The target is the transcriptional regulator MraZ, from Bacteroidota.

Target sequence: MTGFIGEYHCKLDAKGRLSLPADMRKQLSPDDADSFVISRGVDDCLSLYTMSEWDRVMEKLRSLNRFKAKDRKFARMFQKGATKLSLDSSGRLLFPKALMGWAGIQKDIVLVANVDLWEVWDKKRYEELLDSDWEEFEGLAAEVMGDGDDE

Starting binder sequence: SEREELEALLAAFRKRLREANGITEEEDAAQRAEYEALVEALPPEKRERYKAAQKGFAKFLLESYKSGDKSNDELINLFARFMRARRHQLERQ

Every structure and every outcome described here is computed by a structure prediction model; none has been measured in an assay.

Take the starting binder as the baseline, the best design so far. What happens when R49A and G56N, both in the binder's helix 3, are made together? Predicted affinity decreases, and the baseline stays as it was. Arg49 forms a salt bridge with the target's Glu138, while Ala49 has no steady contact. At position 56, Gly makes only slight contact with the target's Ala141, Val144 and Met145; Asn56 rests against Ala141 and Val144. Elsewhere, binder Arg87 gains a salt bridge with target Glu7, but Lys55 and Lys59 lose Met145, and Phe60 loses Val144. The loss of a charge pair at position 49 may matter most, though the two swaps are not separated.

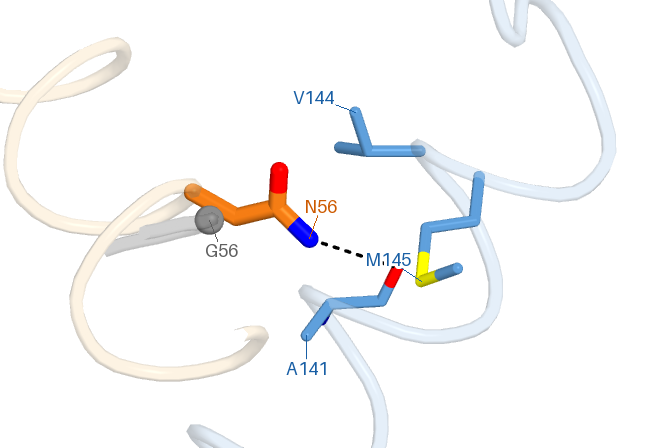
Close-up of G56N, with the old side chain in gray, the new one in orange and the target's Ala141, Val144 and Met145 in blue. The close-ups each come from a single predicted structure, whose polar contacts are dashed; the text counts only contacts that most of the models share.

Does the baseline gain from Y50I in helix 3 together with H88Y in helix 4? Predicted affinity is essentially unchanged, so neither swap is carried forward. Tyr50 lies against the target's Trp134, and so does Ile50. His88 touches the target's Glu127 and Leu130 and hydrogen-bonds to Asp131; Tyr88 keeps the first two and contacts Asp131 without the hydrogen bond. Binder Arg87 also picks up a salt bridge with target Glu7. A plausible reading is that Ile, being hydrophobic too, is an adequate stand-in for Tyr beside Trp134.

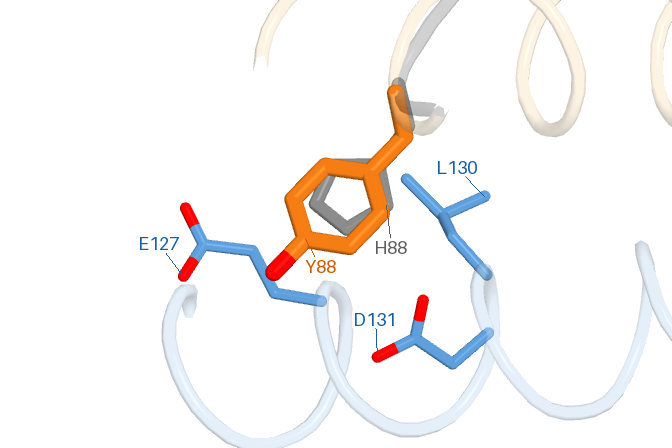
Close-up of H88Y with the target's Glu127, Leu130 and Asp131.

Helix 4 of the binder also meets the start of the target chain. What do D73W and N77V do there? The modelled interface neither improves nor deteriorates appreciably, and the baseline is retained. Asp73 touches the target's Thr2 and Gly3 and hydrogen-bonds to the backbone of Gly3. Trp73 spreads over Met1, Thr2, Gly3 and Val115, with a hydrogen bond to the backbone of Thr2. Asn77, by contrast, gives up a hydrogen bond to the backbone of target Phe4, and Val77 makes only light contact with Val115. Binder Phe13 and Arg16 gain contact with target Ile5 as Ile76 loses it. The larger surface of Trp73 may offset what is lost at position 77.

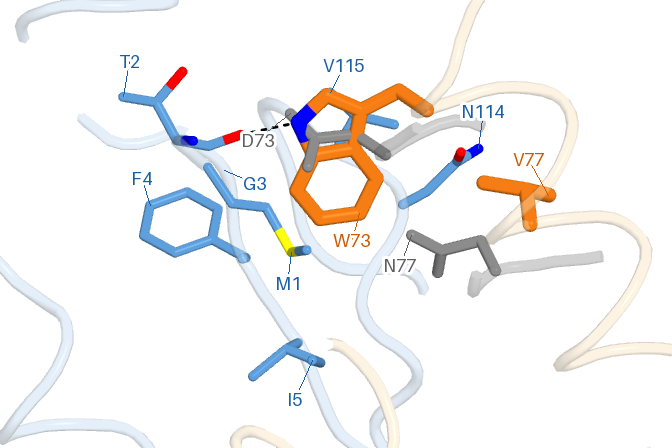
Close-up of D73W and N77V with the target's Met1, Thr2, Gly3, Phe4, Ile5, Asn114 and Val115.

Suppose position 73 takes a small side chain instead, as D73T, and F82V is made in the same helix. Is that better than the baseline? It is expected to reduce affinity, and both swaps are left behind. Thr73 touches the target's Gly3, Ile5 and Val115, but the hydrogen bond that Asp73 makes to the backbone of Gly3 is gone. Phe82 sits against both Trp134 and Phe137 of the target; Val82 reaches only Phe137. One likely factor is that Val is smaller than Phe and has no aromatic ring to offer Trp134, although the share of blame between the two swaps is unknown.

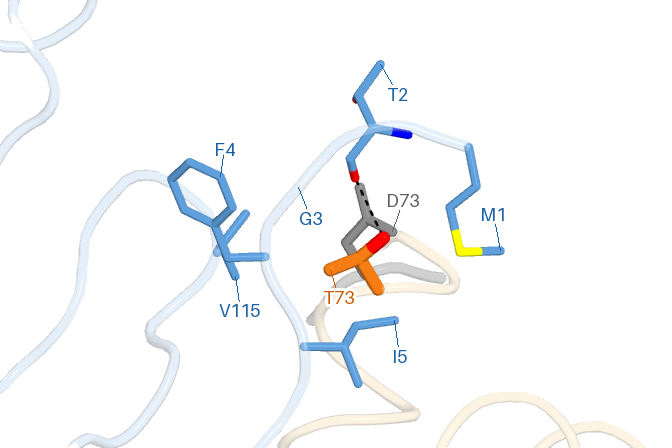
Close-up of D73T with the target's Met1, Thr2, Gly3, Phe4, Ile5 and Val115.

What if two charged residues of helix 4 change at once, as E74R and R84W? Predicted affinity increases, and this design becomes the new baseline, carrying both swaps. Position 74 makes only marginal contact with the target's Val115 before and after. Arg84 has a salt bridge and side-chain contact with the target's Glu7 and a hydrogen bond to Tyr126; Trp84 gives those polar bonds up and lies against Gly6 and Glu7. Binder Lys59 now hydrogen-bonds to the backbone of target Val144, and Arg81 forms a salt bridge with Glu119. Trp84's broad surface may compensate for the lost charge pair, but the pair was tested only together.

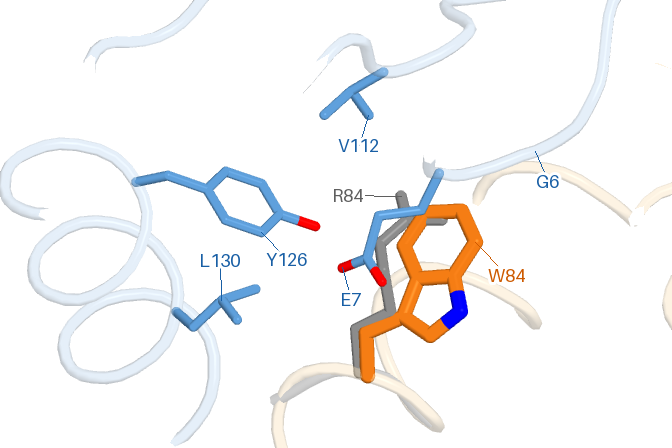
Close-up of R84W with the target's Gly6, Glu7, Val112, Tyr126 and Leu130.

In the new baseline, Ala53 of helix 3 touches the target's Trp134 and Glu138, and Arg92 near the end of helix 4 has a salt bridge with Asp131. How does the design with A53S and R92E compare? It is computed to be strongly unfavorable, and the baseline does not change. The model no longer places the binder reliably, so the new contacts cannot be read. R92E puts a negative charge where a positive one had faced Asp131, and repulsion between like charges is a reasonable suspect. What Ser53 contributes is not shown.

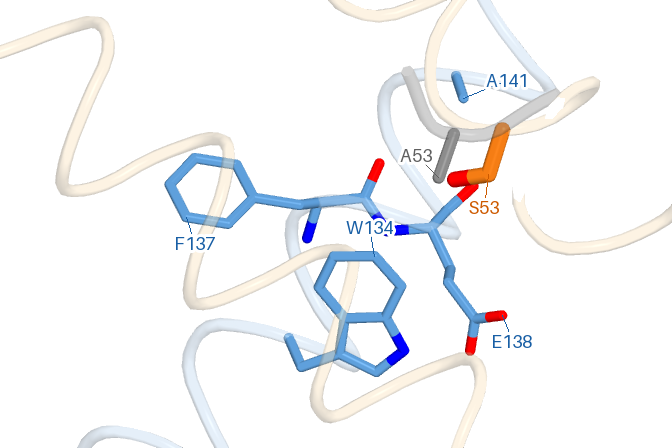
Close-up of A53S, laid onto the earlier design's pose, with the target's Trp134, Phe137, Glu138 and Ala141.

Can two arginines of helix 1 be made neutral, as R3Q and R16Q? The modelled interface deteriorates badly, and the baseline keeps both arginines. Arg3 has no steady contact with the target, and Arg16 rests against Ile5. With the swaps, no dependable placement is predicted. These few contacts don't explain so large a drop; all that is certain is that both swaps remove a positive charge.

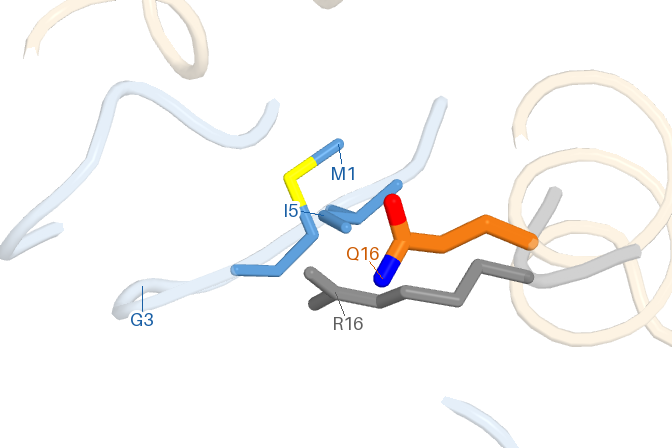
Close-up of R16Q with the target's Met1, Gly3 and Ile5.

Ala85 and Arg87 lie close together on helix 4, the first against the target's Trp134 and Phe137, the second in a salt bridge with Glu7. What follows from A85V and R87Q? Predicted affinity decreases sharply, so the baseline stands. The binding pose is lost in the prediction, leaving no new contacts to compare. Gln87 is uncharged and cannot form the salt bridge with Glu7, which may be part of the cause; whether the extra bulk of Val85 also hurts remains open.

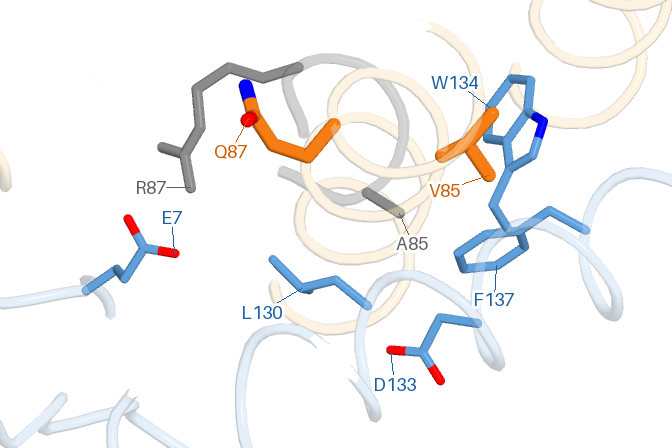
Close-up of A85V and R87Q, laid onto the earlier design's pose, with the target's Glu7, Leu130, Asp133, Trp134 and Phe137.

Would a longer side chain at position 53 do better? Consider A53M with K59Y, both in helix 3. This design is expected to reduce affinity by a wide margin, and neither swap is adopted. In the baseline, Ala53 touches the target's Trp134 and Glu138, while Lys59 contacts Val144 and hydrogen-bonds to its backbone. The prediction gives no trustworthy arrangement for Met53 or Tyr59. Both new side chains are larger than the old ones, so crowding is possible, but the design can't say at which position.

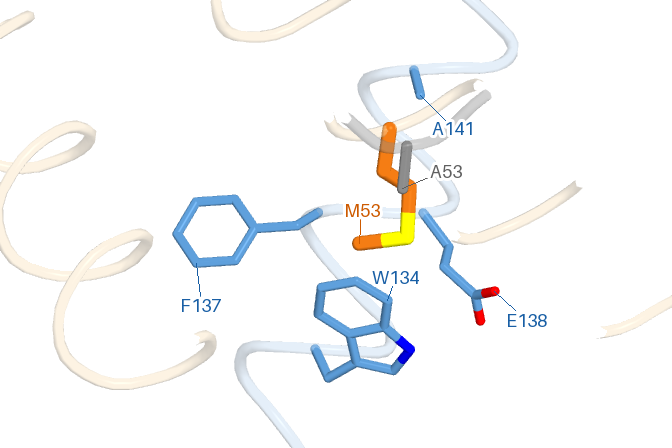
Close-up of A53M, laid onto the earlier design's pose, with the target's Trp134, Phe137, Glu138 and Ala141.

What becomes of the baseline with A20N in helix 1 and F57E in helix 3? It is computed to be heavily unfavorable, and the baseline is kept. Ala20 touches the target's Ile5, and its backbone hydrogen-bonds to Tyr8; Phe57 lies against Phe137. Neither new residue has a position the model is sure of. Replacing an aromatic side chain with a negatively charged one beside Phe137 is a poor chemical match and probably contributes, though A20N may as well.

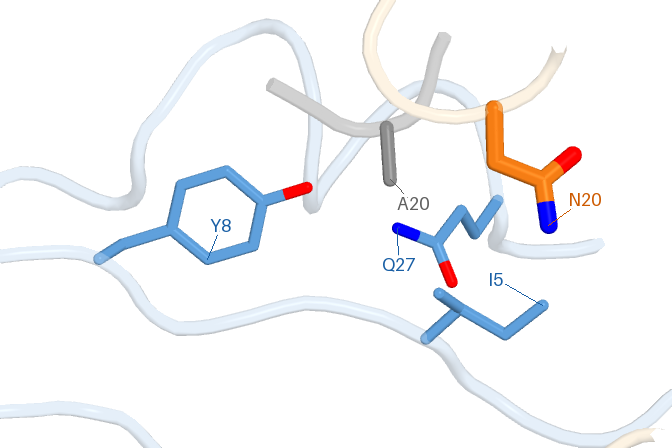
Close-up of A20N with the target's Ile5, Tyr8 and Gln27.

Now let two neighboring arginines of helix 4 become aromatic, through R86W and R87Y. Does the baseline benefit? No: the modelled interface deteriorates greatly, and both arginines remain. Here the contacts can be followed. Trp86 lies against the target's Trp134, as Arg86 did, but Tyr87 has no steady contact where Arg87 had its salt bridge with Glu7. Binder Arg81 also loses contact with Asp133 and Phe137, and Trp84 loses Gly6. The missing positive charge opposite Glu7 is a likely part of the answer, yet it hardly accounts for a drop of this size.

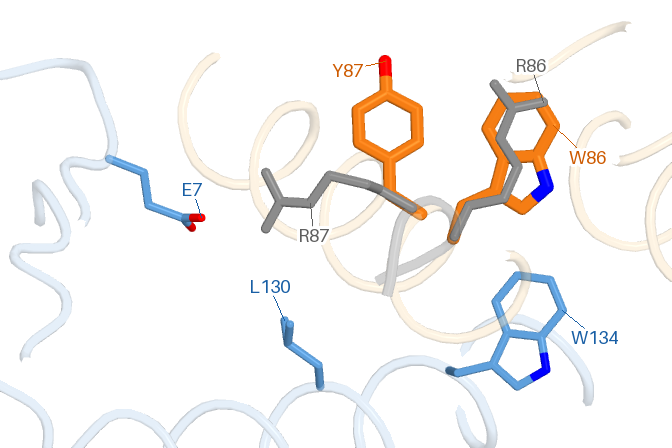
Close-up of R86W and R87Y with the target's Glu7, Leu130 and Trp134.

What if Ala20 is enlarged and Trp84 given a positive charge, as A20W and W84K? Predicted affinity falls steeply, and the baseline is unaltered. Ala20 touches the target's Ile5 and bonds through its backbone to Tyr8, while Trp84 rests against Gly6 and Glu7. The model finds no reliable pose for the altered binder. Lys84 could in principle pair with Glu7, so charge alone doesn't explain the result; the much greater size of Trp20 is one possible cause.

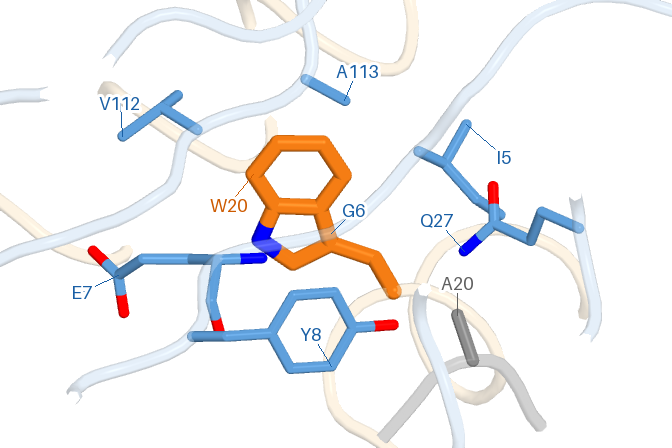
Close-up of A20W, laid onto the earlier design's pose, with the target's Ile5, Gly6, Glu7, Tyr8, Gln27, Val112 and Ala113.

Is leucine a fair replacement at two contact positions, through R16L in helix 1 and F60L in helix 3? It is expected to reduce affinity severely, and the baseline holds. Arg16 contacts the target's Ile5, and Phe60 contacts Leu140 and Val144. After the swaps, no interface is predicted with confidence. Leu keeps the hydrophobic character at position 60 but not the aromatic ring, and at position 16 it removes the charge; either change could weigh here.

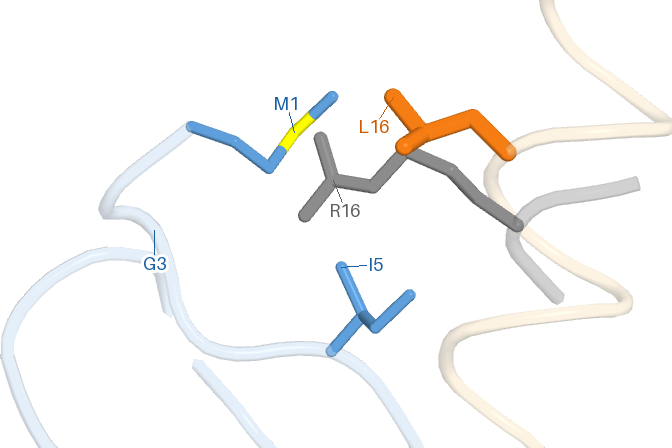
Close-up of R16L, laid onto the earlier design's pose, with the target's Met1, Gly3 and Ile5.

Position 53 returns, this time as A53V, joined by Q89I in helix 4. How does this pair fare? It is computed to be favorable, and the baseline now takes on both swaps. Ala53 touches the target's Trp134 and Glu138; Val53 touches those two and Phe137. Gln89 hydrogen-bonds to Asp131 and lies against Trp134, whereas Ile89 keeps only Trp134. Binder Phe13 gains contact with target Ile5, and Ile76 moves from Ile5 to Met1, but Ala20 loses both its contact with Ile5 and its backbone hydrogen bond to Tyr8. Added hydrophobic surface near Trp134 probably helps, without showing which swap matters more.

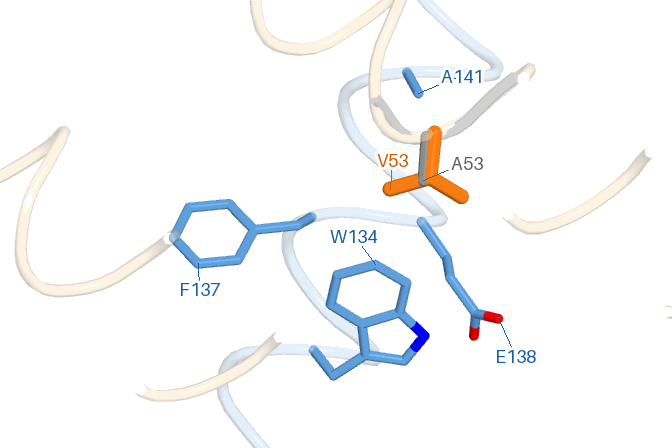
Close-up of A53V with the target's Trp134, Phe137, Glu138 and Ala141.

In this updated baseline, Arg16 contacts the target's Met1 and Ile5 and hydrogen-bonds to the backbone of Gly3, while Phe60 still lies against Leu140 and Val144. Can R16Y and F60I take over those roles? The modelled interface deteriorates by a large margin, and the baseline carries on without them. No reliable pose emerges, so what Tyr16 and Ile60 would touch is unknown. Tyr16 lacks the positive charge of Arg, and Ile60 lacks the ring of Phe; one or both losses may be to blame.

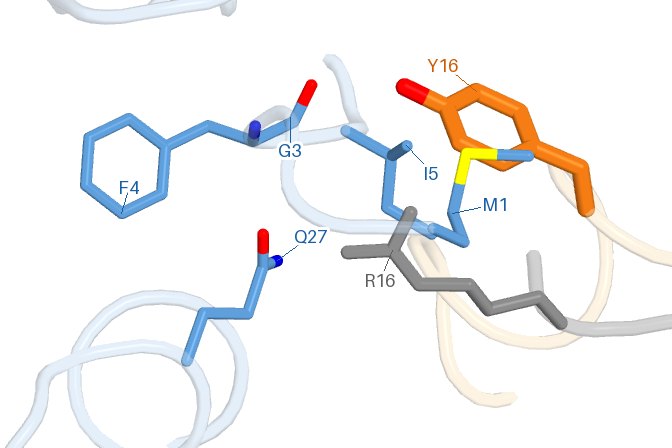
Close-up of R16Y, laid onto the earlier design's pose, with the target's Met1, Gly3, Phe4, Ile5 and Gln27.

Finally, what do R74Q and R81Y do in helix 4? Predicted affinity decreases drastically, and the baseline survives intact. Gln74 stays against the target's Val115, just as Arg74 does. Arg81 has a salt bridge with Asp133; Tyr81 instead hydrogen-bonds to Asp133 and touches it along with Tyr126 and Phe137. Binder Arg16 loses Met1 and its hydrogen bond to the backbone of Gly3, although Ala20 regains Ile5 and its backbone hydrogen bond to Tyr8. Losing the charge pair with Asp133 may count against the design, but the contacts don't explain why the drop is so large.

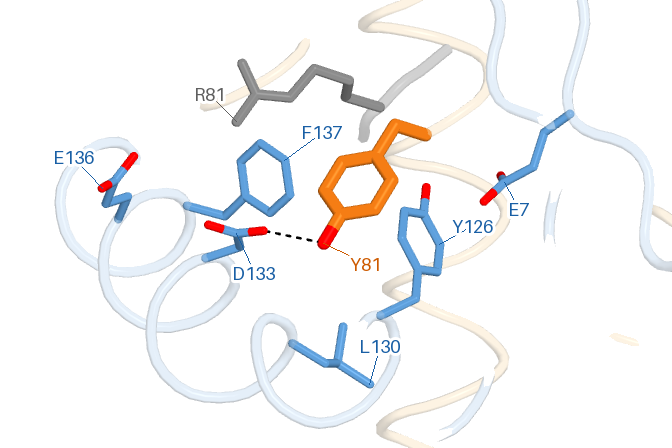
Close-up of R81Y with the target's Glu7, Tyr126, Leu130, Asp133, Glu136 and Phe137.

Which design is best overall? It is the starting binder with E74R, R84W, A53V and Q89I, and it is predicted to bind better than the start.

Final binder sequence: SEREELEALLAAFRKRLREANGITEEEDAAQRAEYEALVEALPPEKRERYKAVQKGFAKFLLESYKSGDKSNDRLINLFARFMWARRHILERQ

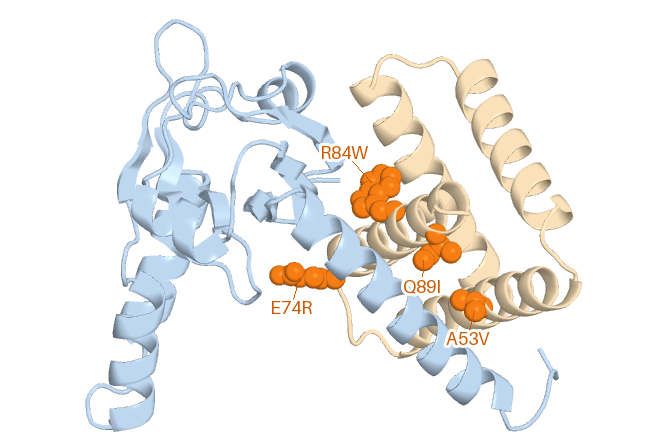
The whole final complex, with the target in pale blue, the binder in pale orange and the side chains that differ from the start as orange spheres.

What, then, does this target want from a binder? The predictions favor a hydrophobic face against the target's Trp134 and Phe137, supplied by binder Tyr50, Val53, Phe57, Phe82, Ala85 and Ile89. Position 53 seems selective: Val appears in an improved design, Ser and Met in much poorer ones. Ile is tolerated at position 50. Phe60, against Leu140 and Val144, is best left aromatic, although its Leu and Ile versions were each tried alongside a change at Arg16.

Around that face, the predictions favor positive side chains opposite the target's acids: Arg49 for Glu138, Arg81 for Asp133, Arg87 for Glu7 and Arg92 for Asp131. Every design that replaces one of these is predicted to be worse. Arg16, near Met1, Gly3 and Ile5, also looks worth keeping, since Gln, Leu and Tyr all appear in much poorer designs. Position 84 is different: Trp beside Gly6 and Glu7 belongs to an improved design, even though it gives up a salt bridge.

What should be avoided? Chiefly, a negative charge at position 57 or 92, the loss of the arginines that face acids, and either Asn or Trp in place of the small Ala20. Because all of these swaps were made in pairs, each lesson is a lean in the predictions, not a proven effect of one residue.